# Mutating a minibinder against a Roseivivax HPt domain

The target was an HPt domain-containing protein from Roseivivax.

Target sequence: MIDTKRISELRAELGSECFAEVAALFMADLESALGTIDPARADAVAQFHLVKGLALNLGFRDFAQLCSRIEAKDASAEDINALNRLYSTSKDALVPYLRSGDEGA

Starting minibinder: MKRESAERIRRFISKQLDRIEKGEEVSPQSLELLLQVMYAAVRFLGFSKDFARRMLEFVDRYEFEDPVAAEELRKKLEKIIKQ

A model of the two together, with the target as the first chain:
């Protein structure tokens, strides 16, 4: 689901408080992008690429893989629904790491 | 976004730019992370023209693994500087 080793490395680089602020910023950006993404637009590939990049920074490995699969084809409404569900699961898995520097370690 | 959170993010960016401008060596992974933080930050936070110029120099100095995010960030920074 998420790459916990990557998350620990990023917390060490950013500091635990700054990581929480940056993670919240990335999640707000992802949520906004997911709510407005339109696979029929000419810039849809760029939007999935942006979302994939933000997901990889948060360690959302499975989410990023799904973004890549969707990028490689015409996206459908079911693909967007699957992405939203996987985001929710990935976000839930991240929450313990945002509260404490040693949670899950 | 809360003002305190925005200031912490701006301070983080400024500190990383200070290190780079002093000539400290920064790993490719750290450069990519800074790019992604800047790109997200310009969508939600305000930046002065002077701060935006510093960020644009960073974007122009390096070749990034995510060239789409780098180009989109460049466009936003140029708009801030010209306004």
């Amino acid at each position: 689901m998420i790459d916990t080793k990557r998350i620990s490395e990023l917390r060490a680089e950013l500091g635990s408080e700054c990581f929480a602020e940056v993670a919240a910023l990335f999640m707000a950006d992802l949520e906004s992008a997911l709510g407005t993404i339109d696979p029929a637009r000419a810039d849809a590939v760029a939007q999935f690429h942006l979302v994939k990049g933000l997901a990889l920074n948060l360690g959302f490995r499975d989410f990023a893989q799904l973004c890549s699969r969707i990028e490689a084809k015409d996206a459908s409404a079911e693909d967007i629904n699957a992405l939203n569900r996987l985001y929710s699961t990935s976000k839930d898995a991240l929450v313990p790491y945002l509260r404490s520097g040693d949670e899950g370690a | 976004m809360k003002r305190e959170s925005a200031e912490r993010i701006r301070r983080f960016i400024s500190k990383q730019l200070d290190r780079i401008e002093k000539g400290e060596e920064v790993s490719p992974q750290s450069l990519e992370l800074l790019l992604q933080v800047m790109y997200a930050a310009v969508r939600f936070l305000g930046f002065s023209k002077d701060f935006a110029r510093r960020m644009l120099e960073f974007v122009d100095r390096y070749e990034f693994e995510d060239p789409v995010a780098a180009e989109e960030l460049r466009k936003k920074l140029e708009k801030i500087i010209k306004q």

All structures and binding effects described here were predicted by computation, and none were measured.

## Step 1: I9L

Ile9, in the binder's first helix, rested against the target's Glu21 and Leu25. Changing it to leucine was predicted to destabilize the complex severely, and the starting sequence remained the working design. The variant could not be placed reliably on the target. Leucine has the same volume as isoleucine but branches farther from the backbone, so shape may have mattered here.

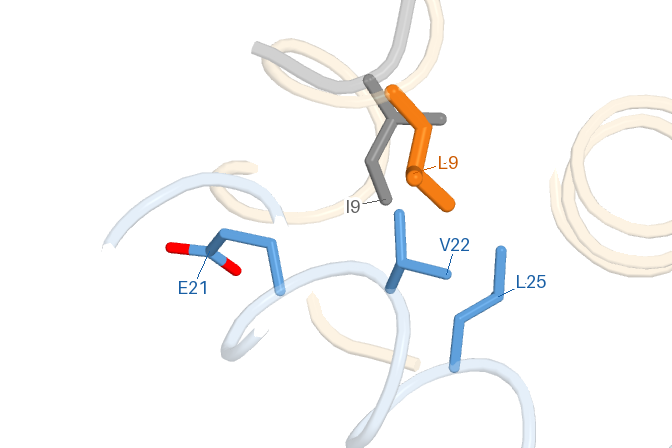
I9L laid onto the earlier design's pose, with the old side chain in gray, the new one in orange and the target's Glu21, Val22 and Leu25 in blue. These views use one predicted model apiece and draw its polar contacts as dashes; the text counts only contacts that most of the models share.

## Step 2: I9Y

The same isoleucine, lying against the target's Glu21 and Leu25, became tyrosine. Predicted binding was far weaker, and Ile9 stayed. Again no trustworthy binding arrangement emerged. With both a similar-sized residue and a large aromatic one faring badly, the site probably favored isoleucine's particular shape.

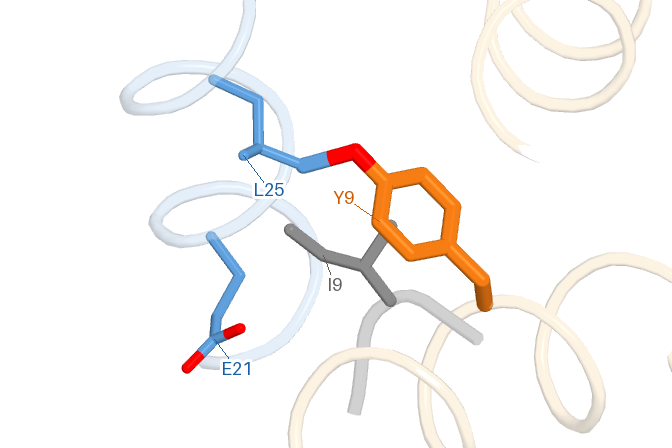
I9Y beside the target's Glu21 and Leu25.

## Step 3: S5A

Ser5, in the binder's first helix, touched the target's Glu21 and hydrogen-bonded to it. Alanine had essentially no predicted effect and was not adopted. It kept the contact but lacked the hydroxyl for the bond. That bond was probably worth little, as is common where water can substitute for a polar partner.

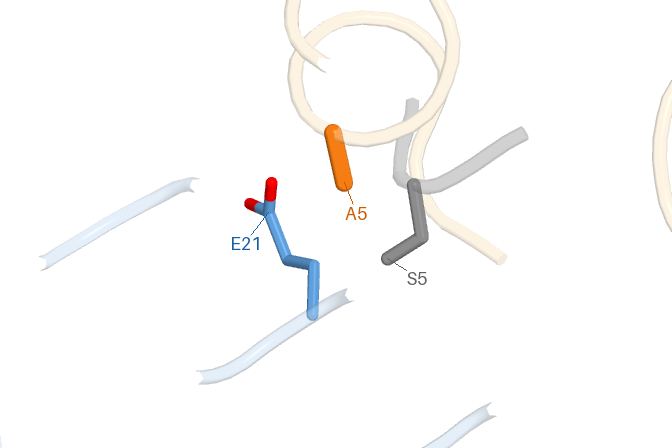
S5A beside the target's Glu21.

## Step 4: Q36R

Gln36, in the binder's second helix, lay against the target's Phe26 and Asn57. With arginine there, predicted binding was about the same, so the working design did not change. Arg36 kept those neighbors and reached the target's Gly53, while the binder's Val37 gained contact with Phe26. The new charge found no salt-bridge partner, which may explain why the extra reach brought no benefit.

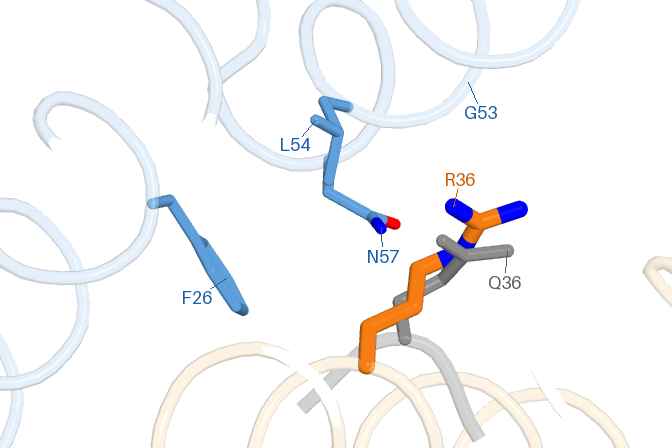
Q36R with the target's Phe26, Gly53, Leu54 and Asn57.

## Step 5: A41V

Ala41, in the binder's second helix, only grazed the target's Leu25. Valine was expected to hurt, and it was discarded. It came no closer to filling that contact, while the first helix changed partners: the binder's Arg8 lost its salt bridge to the target's Glu21, and Ile9 traded Glu21 and Leu25 for Val22. The added bulk may have disturbed how the binder's helices sat together.

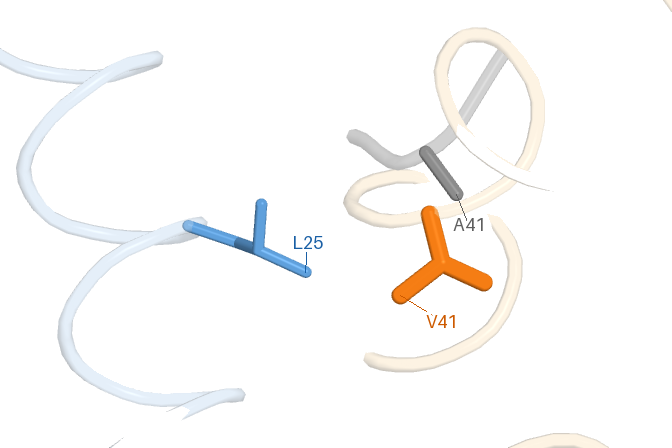
A41V beside the target's Leu25.

## Step 6: R43K

The binder's Arg43, in the second helix, leaned on the target's Asp29 and formed a salt bridge with it. Lysine was predicted to stabilize the complex, and R43K entered the working design. The salt bridge survived, and the binder's Val37 and Ala40 gained contacts with the target's Phe26 and Asp29, respectively. A slimmer positive group may have let the helix settle closer.

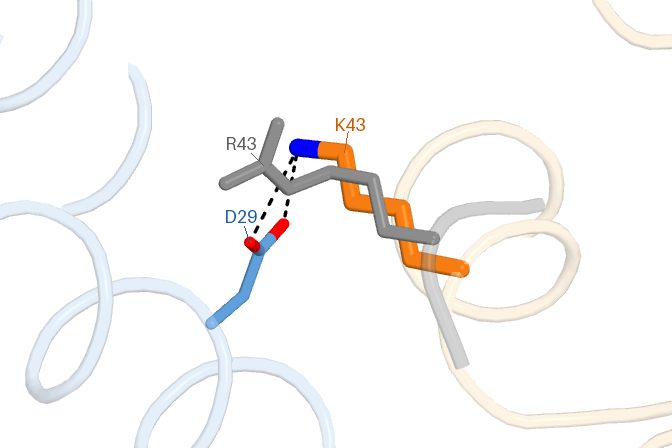
R43K beside the target's Asp29.

## Step 7: S5A

The binder's Ser5, still hydrogen-bonded to the target's Glu21, became alanine in the Lys43 background. The predicted effect was neutral, and serine was retained. Ala5 touched Glu21 without the bond, the binder's Arg8 settled against the target's Glu17, and Ala40 lost contact with Asp29. The repeated result suggested that the hydroxyl was dispensable.

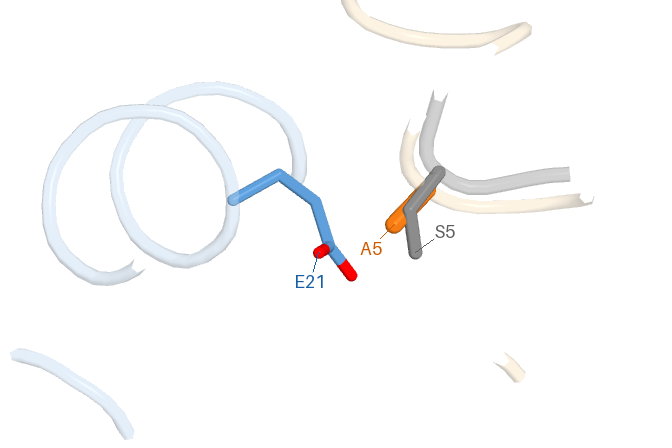
S5A and the target's Glu21.

## Step 8: F12L

Phe12, in the binder's first helix, covered the target's Leu14 and Cys18. Leucine left predicted binding roughly unchanged and was not carried forward. The smaller side chain merely brushed the target's Leu14 and Val22. The contacts did not explain why this looser fit cost so little.

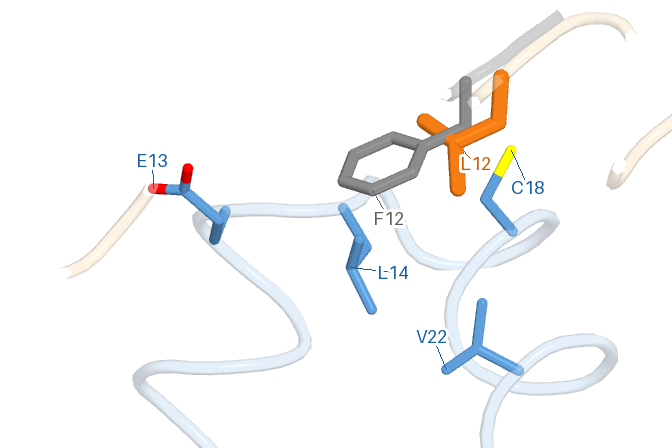
F12L with the target's Glu13, Leu14, Cys18 and Val22.

## Step 9: F12P, L33S, Q36D and F44M

Four binder residues changed together. Phe12 had touched the target's Leu14 and Cys18, and Leu33 had met Leu10, Glu13, Leu14 and Phe26. Gln36 had rested on Phe26 and hydrogen-bonded to Asn57, while Phe44 had spanned Leu25, Ala28 and Asp29.

The predicted effect was strongly negative, and the set was dropped. No dependable model of the complex resulted. Proline can break a helix, and serine and aspartate cover nonpolar surfaces poorly, but no single mutation could be blamed.

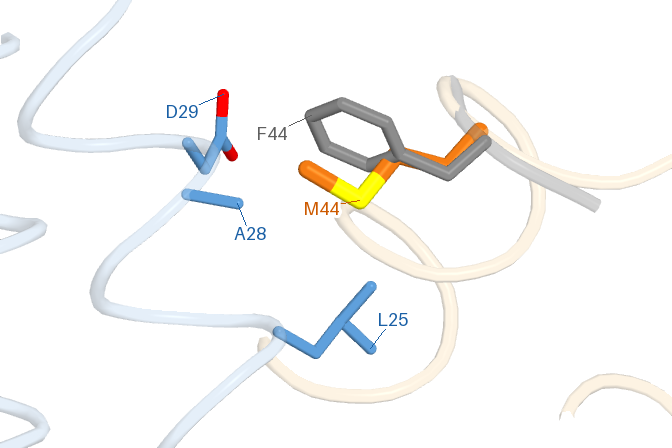
F44M laid onto the earlier design's pose, with the target's Leu25, Ala28 and Asp29.

## Step 10: F44I

Phe44, in the binder's second helix, lay across the target's Leu25, Ala28 and Asp29. Predicted binding was weaker with isoleucine, so the working design kept phenylalanine. Ile44 touched only Leu25, and the binder's Ala40 lost contact with Asp29. In this background, the shorter side chain apparently could not cover the same patch.

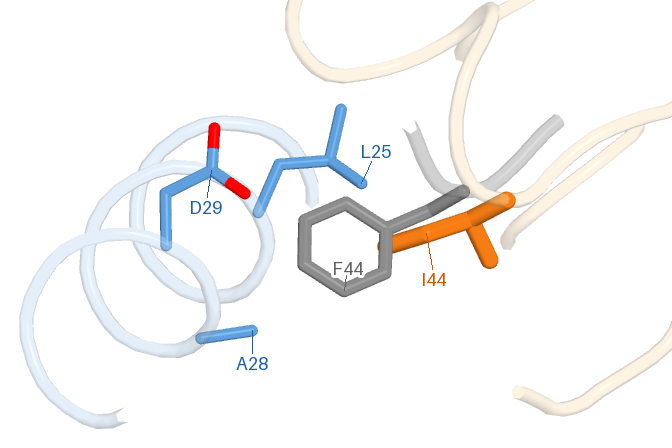
F44I with the target's Leu25, Ala28 and Asp29.

## Step 11: Q36A, A40K, A41G and F44M

These mutations all lay in the binder's second helix. Gln36 had contacted the target's Phe26 and hydrogen-bonded to Asn57, and Ala40 had nestled among Leu25, Phe26 and Asp29. Ala41 had skimmed Leu25, and Phe44 had covered Leu25, Ala28 and Asp29.

Together they were expected to hurt badly and were rejected. The binder shifted on the target. Ala36 kept only Phe26, Lys40 touched Leu25 and formed a salt bridge with Asp29, and Gly41 and Met44 made no lasting contact. The binder's Arg19 and Ser27 gained polar interactions with the target's Glu13, but Leu33 left that residue, Ile9 left Glu21, and Ser5 lost its hydrogen bond. The new polar pairs apparently could not repay the lost fit, though individual contributions were unresolved.

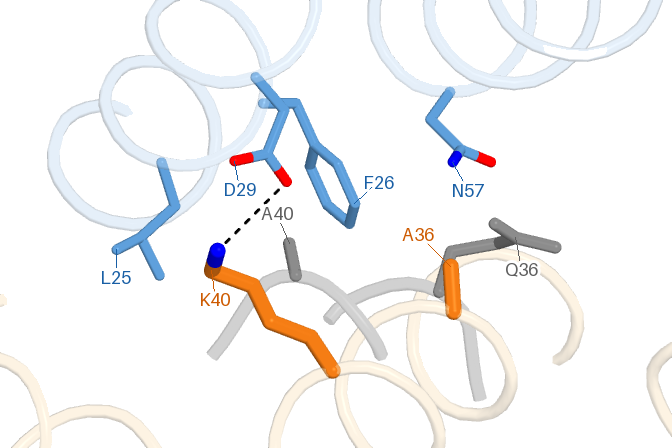
A40K and Q36A with the target's Leu25, Phe26, Asp29 and Asn57.

## Step 12: K43S

The binder's Lys43, salt-bridged to the target's Asp29, became serine. This was predicted to destabilize the complex, and lysine stayed. Ser43 had no persistent contact with the target. Since arginine and lysine both reached Asp29, the position probably needed a long, positively charged side chain.

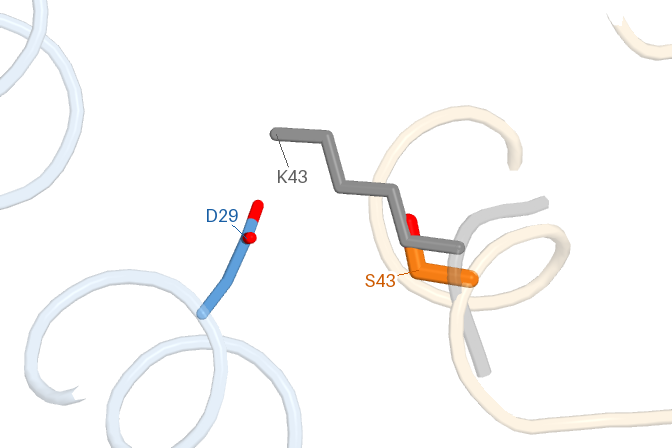
K43S beside the target's Asp29.

## Step 13: F12W

The binder's Phe12, against the target's Leu14 and Cys18, became tryptophan. The predicted effect was positive, and Trp12 joined the working design. It preserved those contacts and hydrogen-bonded to the backbone of the target's Glu13, although the binder's Ala40 lost touch with Asp29. Tryptophan offers a broader ring and an NH donor that phenylalanine and leucine lack, and either could have helped.

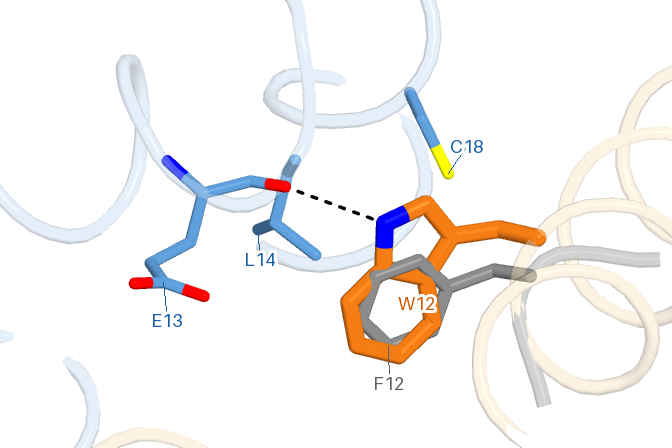
F12W with the target's Glu13, Leu14 and Cys18.

## Step 14: V37T, A40S, F44I and V68I

In the binder's second helix, Val37 had touched the target's Val22 and Phe26, Ala40 had met Leu25 and Phe26, and Phe44 had covered Leu25, Ala28 and Asp29. Val68, in the fourth helix, had made no consistent contact.

Predicted binding was stronger, and all four mutations were carried forward. Thr37 kept valine's partners, Ser40 added a hydrogen bond to Asp29, and Ile44 now reached the whole patch that phenylalanine had covered. Ile68 met the target's Ala46, His49 and Leu50. Nearby, the binder's Tyr39 touched Leu50 and Asp66 hydrogen-bonded to His49. The binder's Gln36 exchanged Asn57 for Leu54, and Trp12 lost its bond to the Glu13 backbone.

The wider interface may have explained the gain, but no mutation could be credited alone. F44I had been unfavorable in step 10, so its new surroundings may have accommodated it or outweighed its cost.

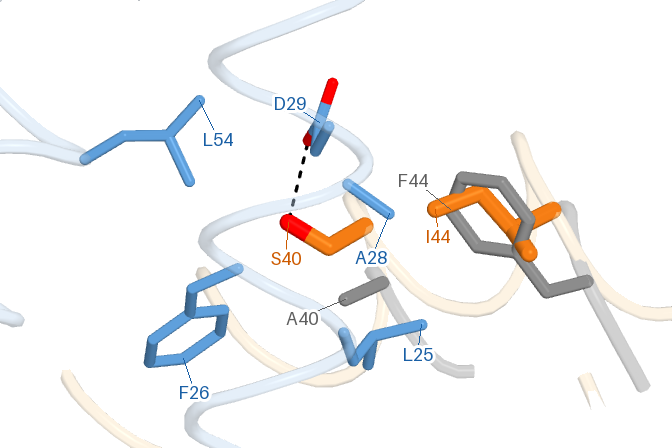
A40S and F44I with the target's Leu25, Phe26, Ala28, Asp29 and Leu54.

## Step 15: K2S

Lys2, in the loop at the binder's N-terminus, had no stable contact with the target. Serine was expected neither to help nor to hurt, and the working design stood. Ser2 also stayed clear of the target, though the binder's Met1 picked up Ala24. The position probably contributed little to the interface.

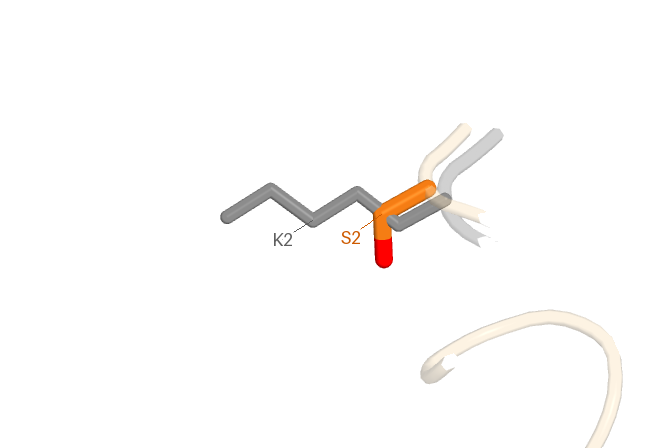
K2S, with no target residue close enough to be drawn.

## Step 16: S30H, Q36M, I44V and A69K

The binder's Ser30 had hydrogen-bonded to the target's Glu13, Gln36 had rested against Phe26 and Leu54, and Ile44 had covered Leu25, Ala28 and Asp29. Ala69, in the fourth helix, had just brushed Leu50.

Predicted binding became much weaker, and none of these mutations was kept. His30 retained the Glu13 bond and Met36 added Gly53 and Asn57, but Val44 only skimmed Leu25 and Lys69 remained marginal at Leu50. The binder's Asp66 and Ile68 both lost the target's His49. Losses around positions 44 and 68 plausibly outweighed the gains, although the mutations were not tested separately.

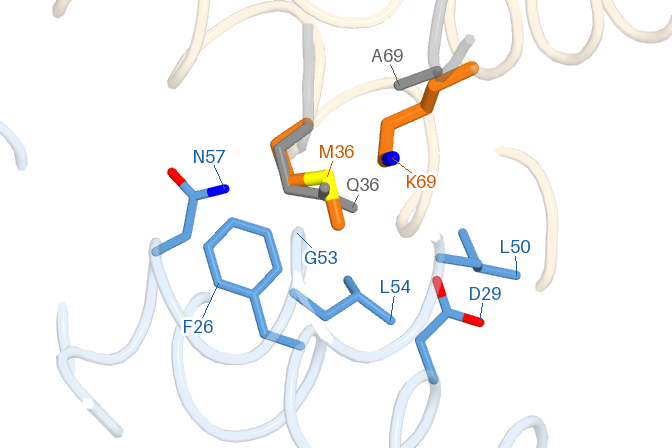
Q36M and A69K with the target's Phe26, Asp29, Leu50, Gly53, Leu54 and Asn57.

## Step 17: A69L

The binder's Ala69, at the edge of contact with the target's Leu50, became leucine. The mutation was expected to help and was taken into the working design. Leu69 sat firmly against Leu50, while the binder's Tyr39 and Ile68 gave up their contacts with it, and Met1 gained the target's Ala24. A larger nonpolar side chain probably covered Leu50 better than those neighbors had.

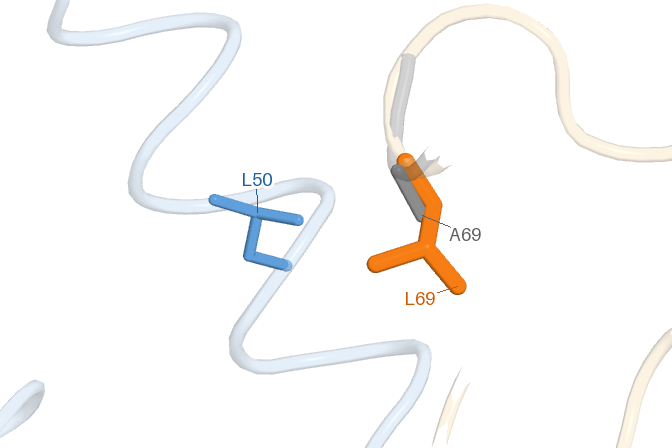
A69L beside the target's Leu50.

## The final design

The best design overall came from step 17 and carried F12W, V37T, A40S, R43K, F44I, V68I and A69L. Its predicted binding was far stronger than that of the starting design, and its interface was modelled with confidence.

Final sequence: MKRESAERIRRWISKQLDRIEKGEEVSPQSLELLLQTMYSAVKILGFSKDFARRMLEFVDRYEFEDPILAEELRKKLEKIIKQ

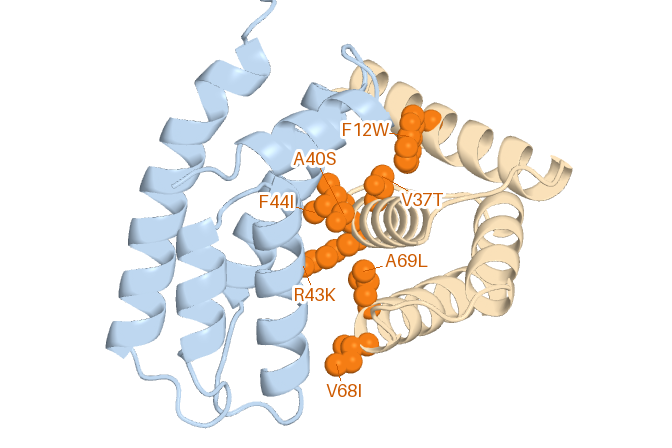
The whole final complex, with the target in pale blue, the binder in pale orange and the side chains that differ from the start as orange spheres.

## What this target wants from a binder

The predictions favored close coverage of the target's helical, largely nonpolar surface. In the binder's first helix, that meant isoleucine at position 9 against the target's Glu21 and Leu25, and tryptophan at 12 over Leu14 and Cys18. In the second, Leu33, Gln36 and Thr37 surrounded the target's Phe26. Position 44 needed a hydrophobic side chain able to span Leu25, Ala28 and Asp29, which isoleucine managed only alongside other mutations.

Among polar contacts, the predictions most clearly favored a positive charge at binder position 43 for the target's Asp29, with lysine preferred to arginine. The binder's Ser40 also bonded to Asp29, Ser30 to Glu13 and Arg8 to Glu21, though their separate worth was untested. The fourth helix extended the interface, with leucine favored at 69 against the target's Leu50, and Ile68 and the neighboring loop's Asp66 meeting His49.

The predictions argued against leucine or tyrosine at binder position 9, added bulk at 41, a short neutral residue at 43, and combinations that uncovered the patch beneath 44. Positions 2 and 5 tolerated the changes tried, and additional contacts at 36 brought no predicted gain by themselves.